# Side-chain substitutions in a minibinder against a DUF3990 protein

A surface rich in arginine and lysine poses a double problem for a binder: the charged tips of these side chains need water or polar partners, while their long stems and any hydrophobic neighbours invite close packing. The site examined here, on a DUF3990 domain-containing protein from Eubacteriales, presented such a mixture to a 65-residue, three-helix minibinder.

Target sequence: MKNLYHGTIYLFDEINVSEGRGYKDFGKGFYATAIPAHAERIAIRNKHIAERKREHMIKTQHIKLNPIIAYRYNLIFNEQIDGLSVKVFDKADSEWLRFIVSNRKVKTSAHEFDIVIGPTADAETTAIINDYYDELEAQNYSEEICQKVISELKPENLPKQYFFRTEKAIKTLSFDTIKRQVIG

Starting binder sequence: MTKRELIFLLDKYVYLYERYIDYGPNSKKGKRLLKKIEALEDKFFSAYPNDPFFQEFFEDIENSF

Predicted starting complex, target first:
């Protein structure tokens, strides 16, 4: 059993993989972290971004909406994952880089794993990878260009995330006694 | 704008917001970051308000997964 956390502006009582954001490192699904502060930061960031969009909507459409609230959901992960297809990246290497770029190209997922565990690109790392995108494509993700990109990253500082793609994967998660907390 | 270009621009927008949160709204760097954020928001909401591709991507950011 492992404690995981999920930061969001959405109030929910059931985890739904179909509501996940696409064009992300491990694909479309449910993302969780073992670091509570990381989940809280994501929730606050998303609240701020949603508030900015709402300000533009109110300015042009005169819409009154409920307050946007940032939550941290508290989860328990059952690590007995027998019968599931699981990919684990121990480090941000060339295999990892090829994997995350392939998933970032699509709204869904470029793989069939139920669960992916590994480092995810922070916003600075994402910017570096995006700057190299044309060169990566031109060299067909050769080991040489991948290593060049990785040398500019700070891979040991990248946070580990737990990614759940399928309904079978979601069954490994349950809510903790305190399901969620208001962060802001 | 291509789909890839829009994705990269939205990735930059998220990056600026994370730095803005890190430095705080009252810091010199935070205020400079906010100006950059506002410039991108003007571009997004003024230039592409009815673009279904933009709406899809921006709504995905809000979904927080």
């Amino acid at each position: 059993m492992k404690n995981l956390y999920h930061g969001t502006i959405y109030l929910f009582d059931e985890i739904n993989v179909s509501e996940g954001r696409g064009y992300k490192d491990f694909g479309k699904g449910f993302y969780a972290t073992a670091i509570p502060a990381h989940a809280e930061r994501i929730a606050i960031r998303n609240k701020h971004i949603a508030e900015r969009k709402r300000e533009h909507m109110i300015k042009t459409q005169h819409i009154k909406l409920n307050p946007i609230i940032a939550y941290r959901y508290n989860l328990i992960f059952n690590e007995q994952i027998d019968g599931l297809s699981v990919k684990v990246f121990d480090k941000a290497d060339s295999e990892w880089l090829r994997f995350i770029v392939s998933n970032r190209k699509v709204k869904t997922s470029a793989h069939e794993f139920d669960i992916v565990i590994g480092p995810t690109a922070d916003a600075e790392t994402t910017a570096i990878i995006n700057d190299y995108y044309d060169e990566l494509e031109a060299q067909n993700y050769s080991e040489e260009i991948c290593q060049k990109v990785i040398s500019e990253l700070k891979p040991e500082n990248l946070p580990k995330q737990y990614f759940f793609r399928t309904e079978k994967a979601i069954k490994t998660l349950s809510f903790d006694t305190i399901k969620r907390q208001v962060i802001g | 704008m291509t789909k890839r270009e829009l994705i990269f621009l939205l990735d930059k927008y998220v990056y600026l917001y994370e730095r803005y949160i890190d430095y705080g709204p009252n810091s010199k760097k935070g205020k400079r970051l906010l100006k950059k954020i506002e410039a991108l928001e003007d571009k997004f909401f003024s230039a592409y308000p009815n673009d279904p591709f933009f709406q899809e991507f921006f709504e995905d950011i809000e979904n927080s997964f």

Every complex described was a computed model, and every outcome a prediction rather than a measurement. Each mutant carried substitutions in the binder and was compared with the reference, the best design up to that point.

## D11->R + E38->K

Predicted affinity fell sharply with D11->R + E38->K. In the starting binder, D11 formed a salt bridge with target R104, hydrogen-bonded to target N130 and lay against target T126, while E38 paired with target R52. The mutant could not be placed reliably. Both reversals probably set positive charge against an arginine, but their effects could not be separated.

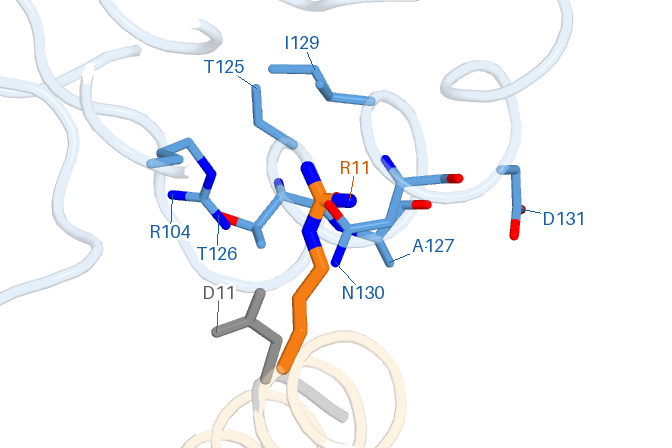
D11->R overlaid on the earlier pose, with the old side chain gray, the new one orange and target residues, including R104, T126 and N130, blue. Each close-up shows one of several predicted models, with close polar atoms joined by dashes; only those that persist from model to model count as bonds in the text.

## K3->E

K3->E left predicted affinity about the same and was not kept. The lysine had only grazed target Y23, whereas the glutamate hydrogen-bonded to it. Losses elsewhere, including binder F57's contact with the same ring, may have offset this gain.

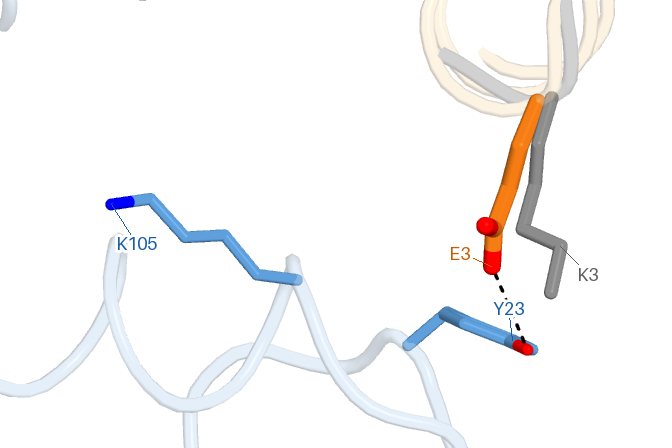
K3->E beside target Y23 and K105.

## Y13->F + E18->R

The Y13->F + E18->R mutant came out far behind in the prediction. Binder Y13 had rested on target I49, and E18 had made a salt bridge with target R45 and a backbone hydrogen bond with target R41. No dependable pose emerged. An arginine facing these arginines seemed more damaging than a missing hydroxyl, although neither change was tested alone.

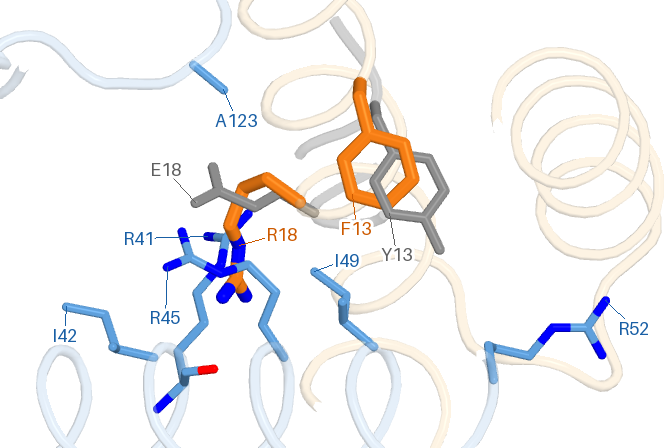
Y13->F + E18->R superimposed on the earlier pose, near target R41, R45 and I49.

## F45->H

F45->H underperformed in silico. The phenylalanine, on the second helix, had packed against target K53 and H56, and with histidine the binder's placement became uncertain. A polar imidazole may have been a poor neighbour for these residues, but there were no reliable new contacts to confirm this.

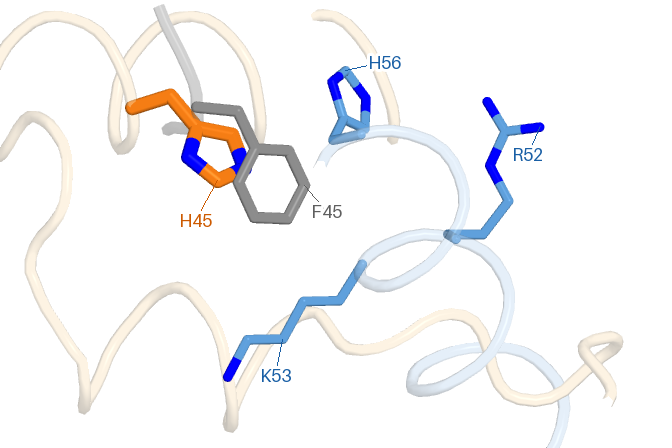
F45->H laid onto the earlier pose, with target R52, K53 and H56.

## F45->Y + S64->G

With F45->Y + S64->G, predicted affinity rose, and this mutant replaced the starting design as the reference. Tyrosine preserved the packing against target K53 and H56. Where S64 had made only glancing contacts, G64 formed a backbone hydrogen bond with target T8, perhaps through glycine's greater conformational freedom. Binder D60 also gained a salt bridge with target K24. Neither substitution could be credited alone.

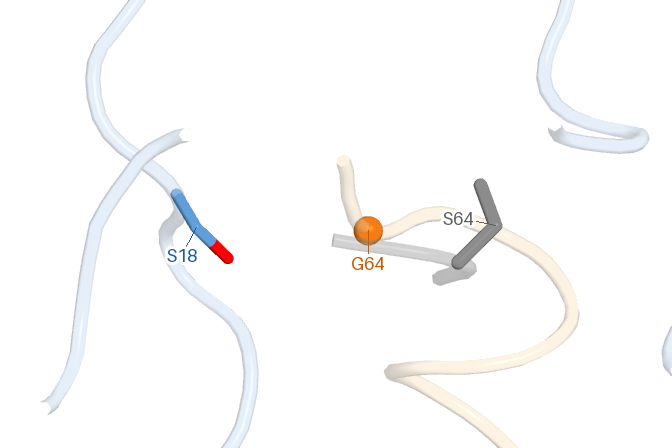
S64->G near target S18, with the old binder laid onto the new pose.

## N63->F

By the model, N63->F made the binder less likely to bind. At the end of the third helix, phenylalanine packed against target Y10, which the reference's asparagine had scarcely reached. However, binder F65 lost contact with target Y10 and F12, and D60 lost its bridge to target K24, suggesting that the new ring displaced useful interactions.

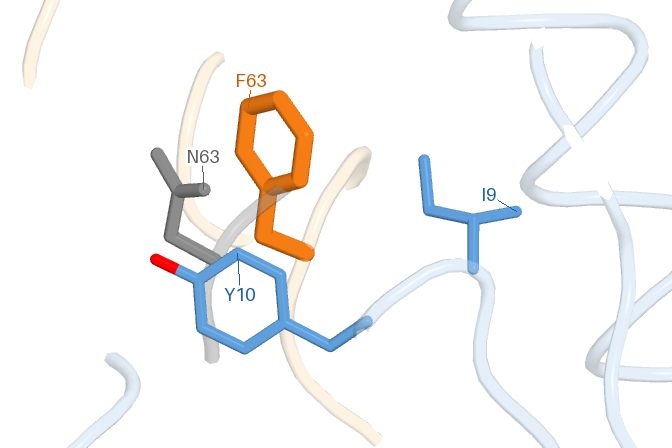
N63->F alongside target I9 and Y10.

## F53->L + N63->K

F53->L + N63->K came out ahead in the prediction, and both substitutions were carried forward. Leucine maintained the phenylalanine's contact with target Y23, lysine settled against target Y10, and binder F65 gained contact with target E19. A flexible lysine may have reached the ring without disturbing its neighbours, although the leucine could also have contributed.

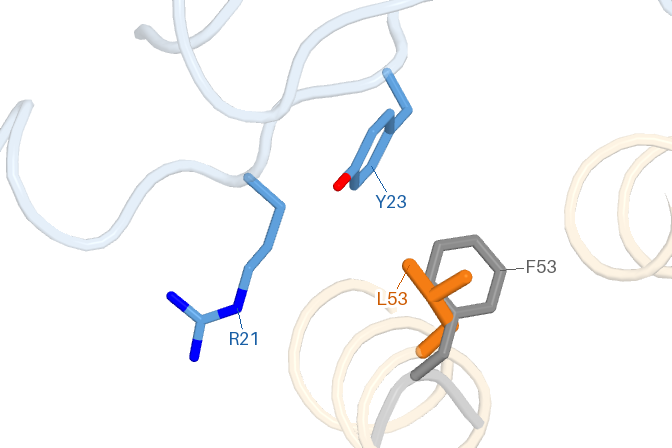
F53->L with target R21 and Y23.

## Y17->S

Y17->S outperformed the reference in silico and took its place. The tyrosine, on the first helix, had touched target H48, I49 and R52, whereas serine retained only I49. Binder Y20 now packed against target H48, and binder I37 against target R52. Removing the bulky ring apparently let other side chains reach the target helix.

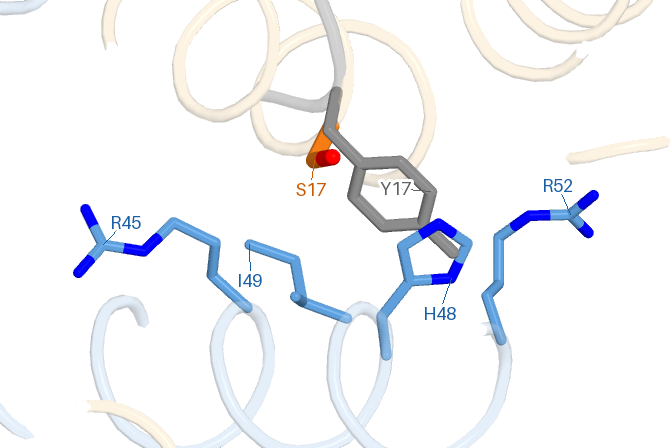
Y17->S facing target R45, H48, I49 and R52.

## E38->L + E41->I

A large fall in predicted affinity followed E38->L + E41->I. Binder E41 had formed a salt bridge with target R52, which E38 by then only brushed. Both new side chains packed against target I49, and the leucine also against R52, but the binder shifted, losing first-helix contacts with target Y23, N130 and Y133. The salt bridge may have helped to hold it in register.

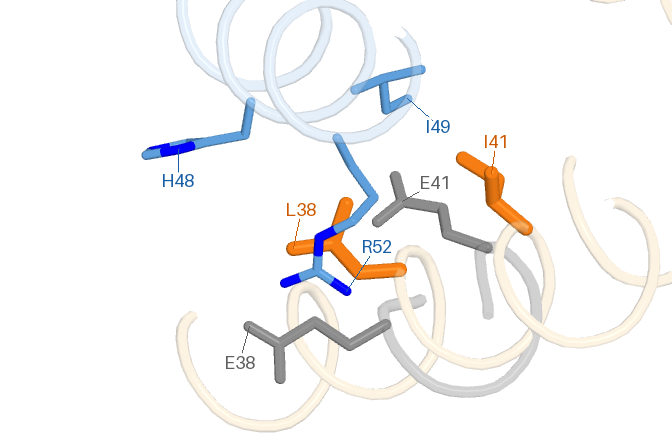
E38->L + E41->I near target H48, I49 and R52, with the old binder overlaid on the new pose.

## E38->Q

E38->Q finished level in the prediction and was not adopted. Glutamine, like glutamate, made only marginal contact with target R52, so the charge at binder position 38 appeared dispensable in this reference.

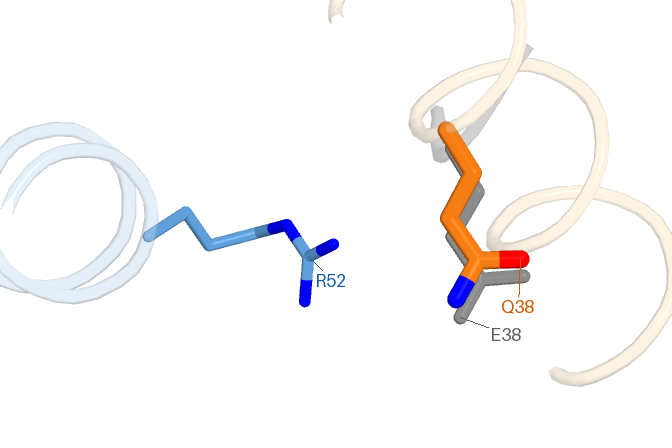
E38->Q next to target R52.

## R4->E + I37->V + L53->M + E62->S

The combination R4->E + I37->V + L53->M + E62->S was much less likely to bind, by the model. Salt bridges from binder R4 to target D134 and from binder E62 to target K53 disappeared, and M53 lacked the leucine's hold on target Y23. E4 still touched target Y133, and V37 target R52. Lost charge pairing was a plausible cause, despite a new bridge from binder E59 to target K53, but no single substitution could be blamed.

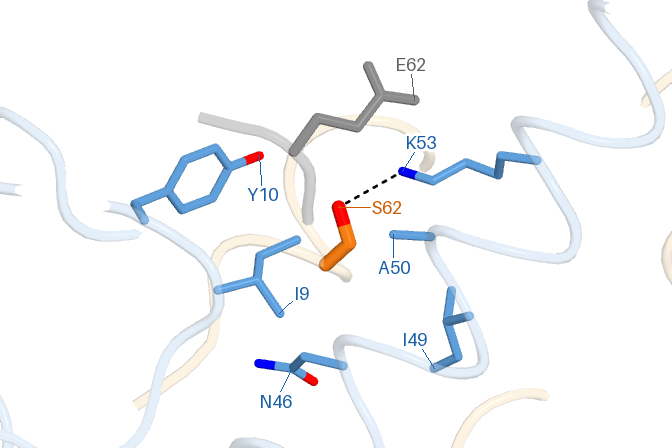
E62->S among target Y10, N46, I49 and K53, with the old binder placed on the new pose.

## E62->Y + K63->E

Predicted affinity fell with E62->Y + K63->E. Backbone hydrogen bonds to target Y10 replaced both the E62 salt bridge to target K53 and the packing of K63 against that tyrosine. Binder I61 and F65 also lost contacts, and the new bonds seemingly did not compensate.

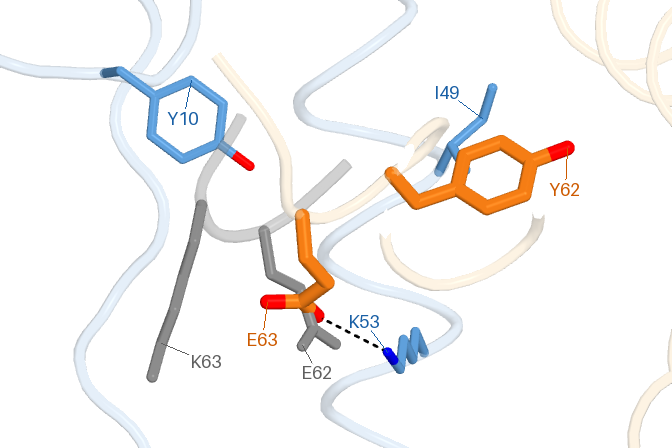
E62->Y + K63->E with target Y10, I49 and K53, the old binder superimposed on the new pose.

## R4->Q + F65->H

R4->Q + F65->H roughly matched the reference in silico and was not retained. Glutamine stayed against target Y133 but gave up the salt bridge to target D134. The terminal histidine kept most of the phenylalanine's packing and added hydrogen bonds to the backbone of target E14 and N16. The effects may have cancelled, or both may have been small.

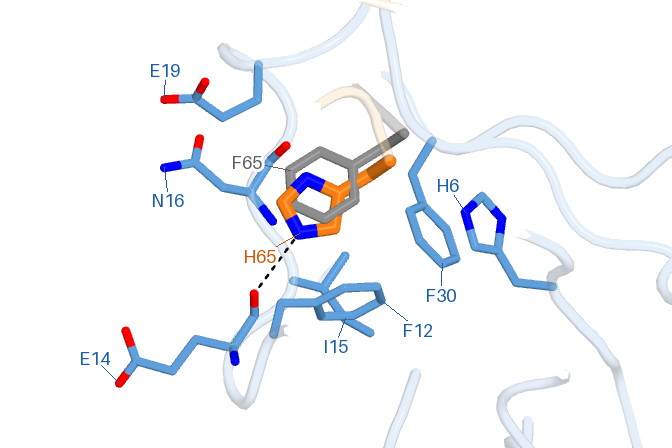
F65->H among target F12, E14, I15, N16, E19 and F30.

## D22->K + F58->W

The prediction hardly moved with D22->K + F58->W, so the reference stood. Binder D22 had paired with target R41, whereas lysine found no steady partner. Tryptophan packed against target I49 and K53 as phenylalanine had. Either the lost bridge mattered little or the accompanying changes made up for it.

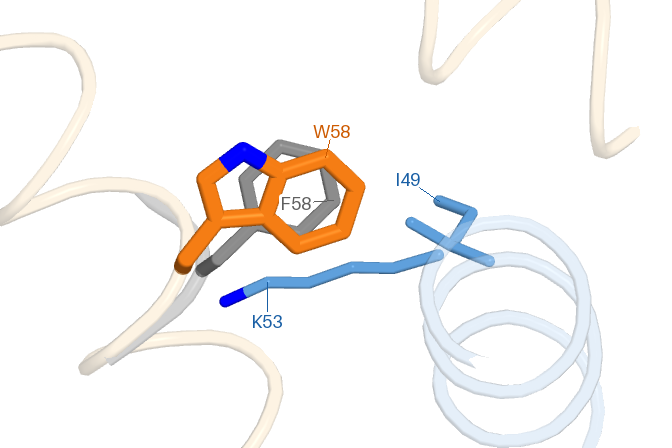
F58->W against target I49 and K53.

## K3->E + I7->R + R32->K + L53->V

Predicted affinity rose with K3->E + I7->R + R32->K + L53->V, which became the reference. R7 kept the isoleucine's packing against target Y23 and added a hydrogen bond. Binder K3 and L53 had also engaged that ring, but E3 only skimmed it and V53 made no lasting contact; position 32 had none before or after. Binder E56 gained contact with target Y23, and E41 with target H56. Reorganization around the tyrosine may have helped, although no substitution's share was isolated.

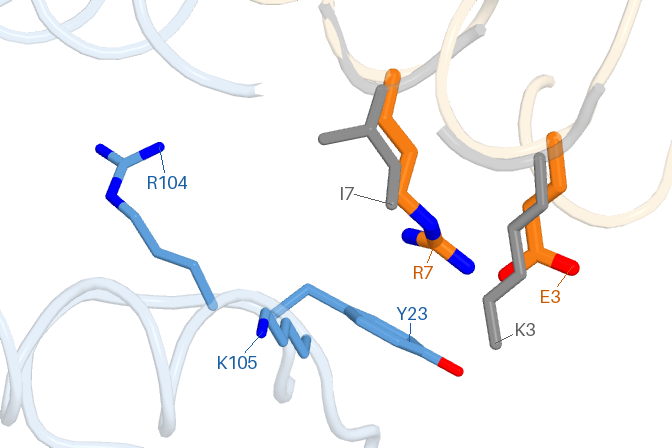
K3->E + I7->R near target Y23, R104 and K105.

## E38->Q + Y45->S

By the model, E38->Q + Y45->S was about as likely to bind as the reference, and it was set aside. Position 38 remained at the margin of target R52, while serine gave up the tyrosine's packing against target K53 and H56. A ring at position 45 thus appeared unnecessary here, and the contacts did not explain why histidine had been unfavorable earlier.

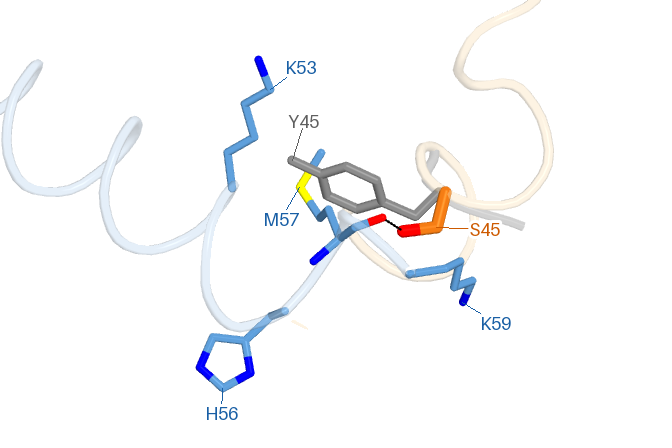
Y45->S with target K53, H56, M57 and K59.

## S17->V + D42->N + E56->P + D60->W

S17->V + D42->N + E56->P + D60->W underperformed badly in silico. Valine kept the contact with target I49, and N42 lost only a faint one with target H56. Proline removed the packing against target Y23, while tryptophan stayed on target R21 but forfeited the salt bridge to target K24. Binder Y20 also left target H48. Distortion of the third helix by proline, the lost bridge and renewed crowding at position 17 were all possible causes.

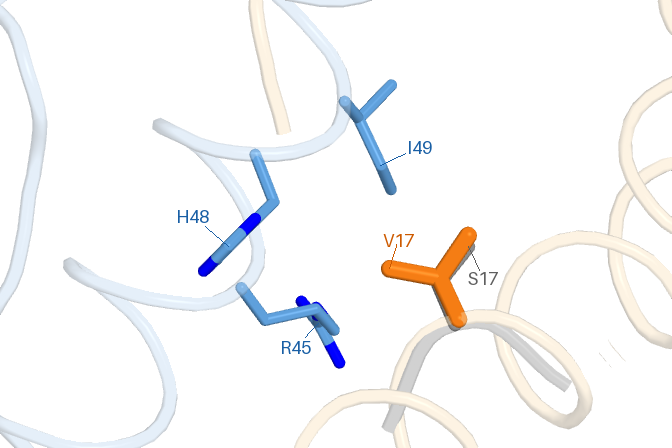
S17->V opposite target R45, H48 and I49.

## The resulting design

The best design came from the K3->E + I7->R + R32->K + L53->V mutant. Relative to the start it carried K3->E + I7->R + Y17->S + R32->K + F45->Y + F53->V + N63->K + S64->G, and it came out far ahead in the prediction, with a confidently modelled interface.

Final binder sequence: MTERELRFLLDKYVYLSERYIDYGPNSKKGKKLLKKIEALEDKFYSAYPNDPVFQEFFEDIEKGF

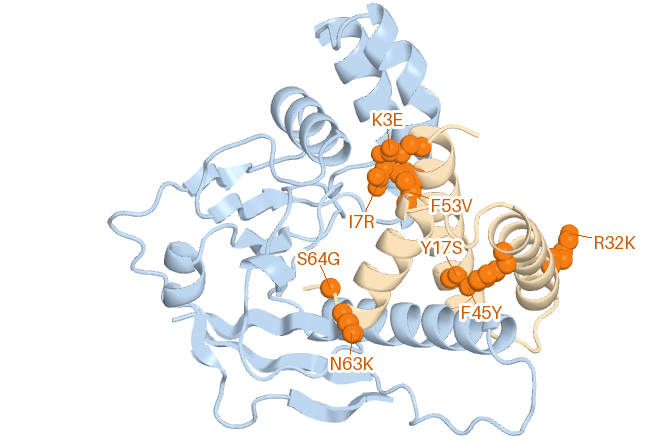
The final complex, with the target pale blue, the binder pale orange and side chains that differ from the start as orange spheres.

## What the predictions favored

The predictions favored acidic side chains opposite the target's basic residues: binder D11 against target R104, E18 against target R41 and R45, E41 against target R52, D60 against target K24, and E62 against target K53. Every mutant that replaced one of these acids fell behind, although each carried other substitutions too. The acids at binder positions 22 and 38 appeared more dispensable.

Hydrophobic and aromatic side chains supplied much of the modelled packing. Binder Y13, F57, F58 and I61 surrounded target I49, V14 and I21 lay along target R45, and F8 met target Y133. A small serine was preferred to tyrosine at binder position 17, the only gain traced to a single substitution. The favored combinations also included an arginine at position 7 that packed and hydrogen-bonded with target Y23, a lysine at 63 against target Y10, and a glycine at 64.

The predictions argued against positive charge at binder positions 11 and 18, hydrophobic replacement of the acids at 41 and 60, and proline within the third helix, all inferred from combined substitutions. Histidine at 45 and phenylalanine at 63 were each unfavorable alone. Overall, the models favored a binder that kept its central charge pairs and added packing only where neighbouring side chains still had room to reach the target.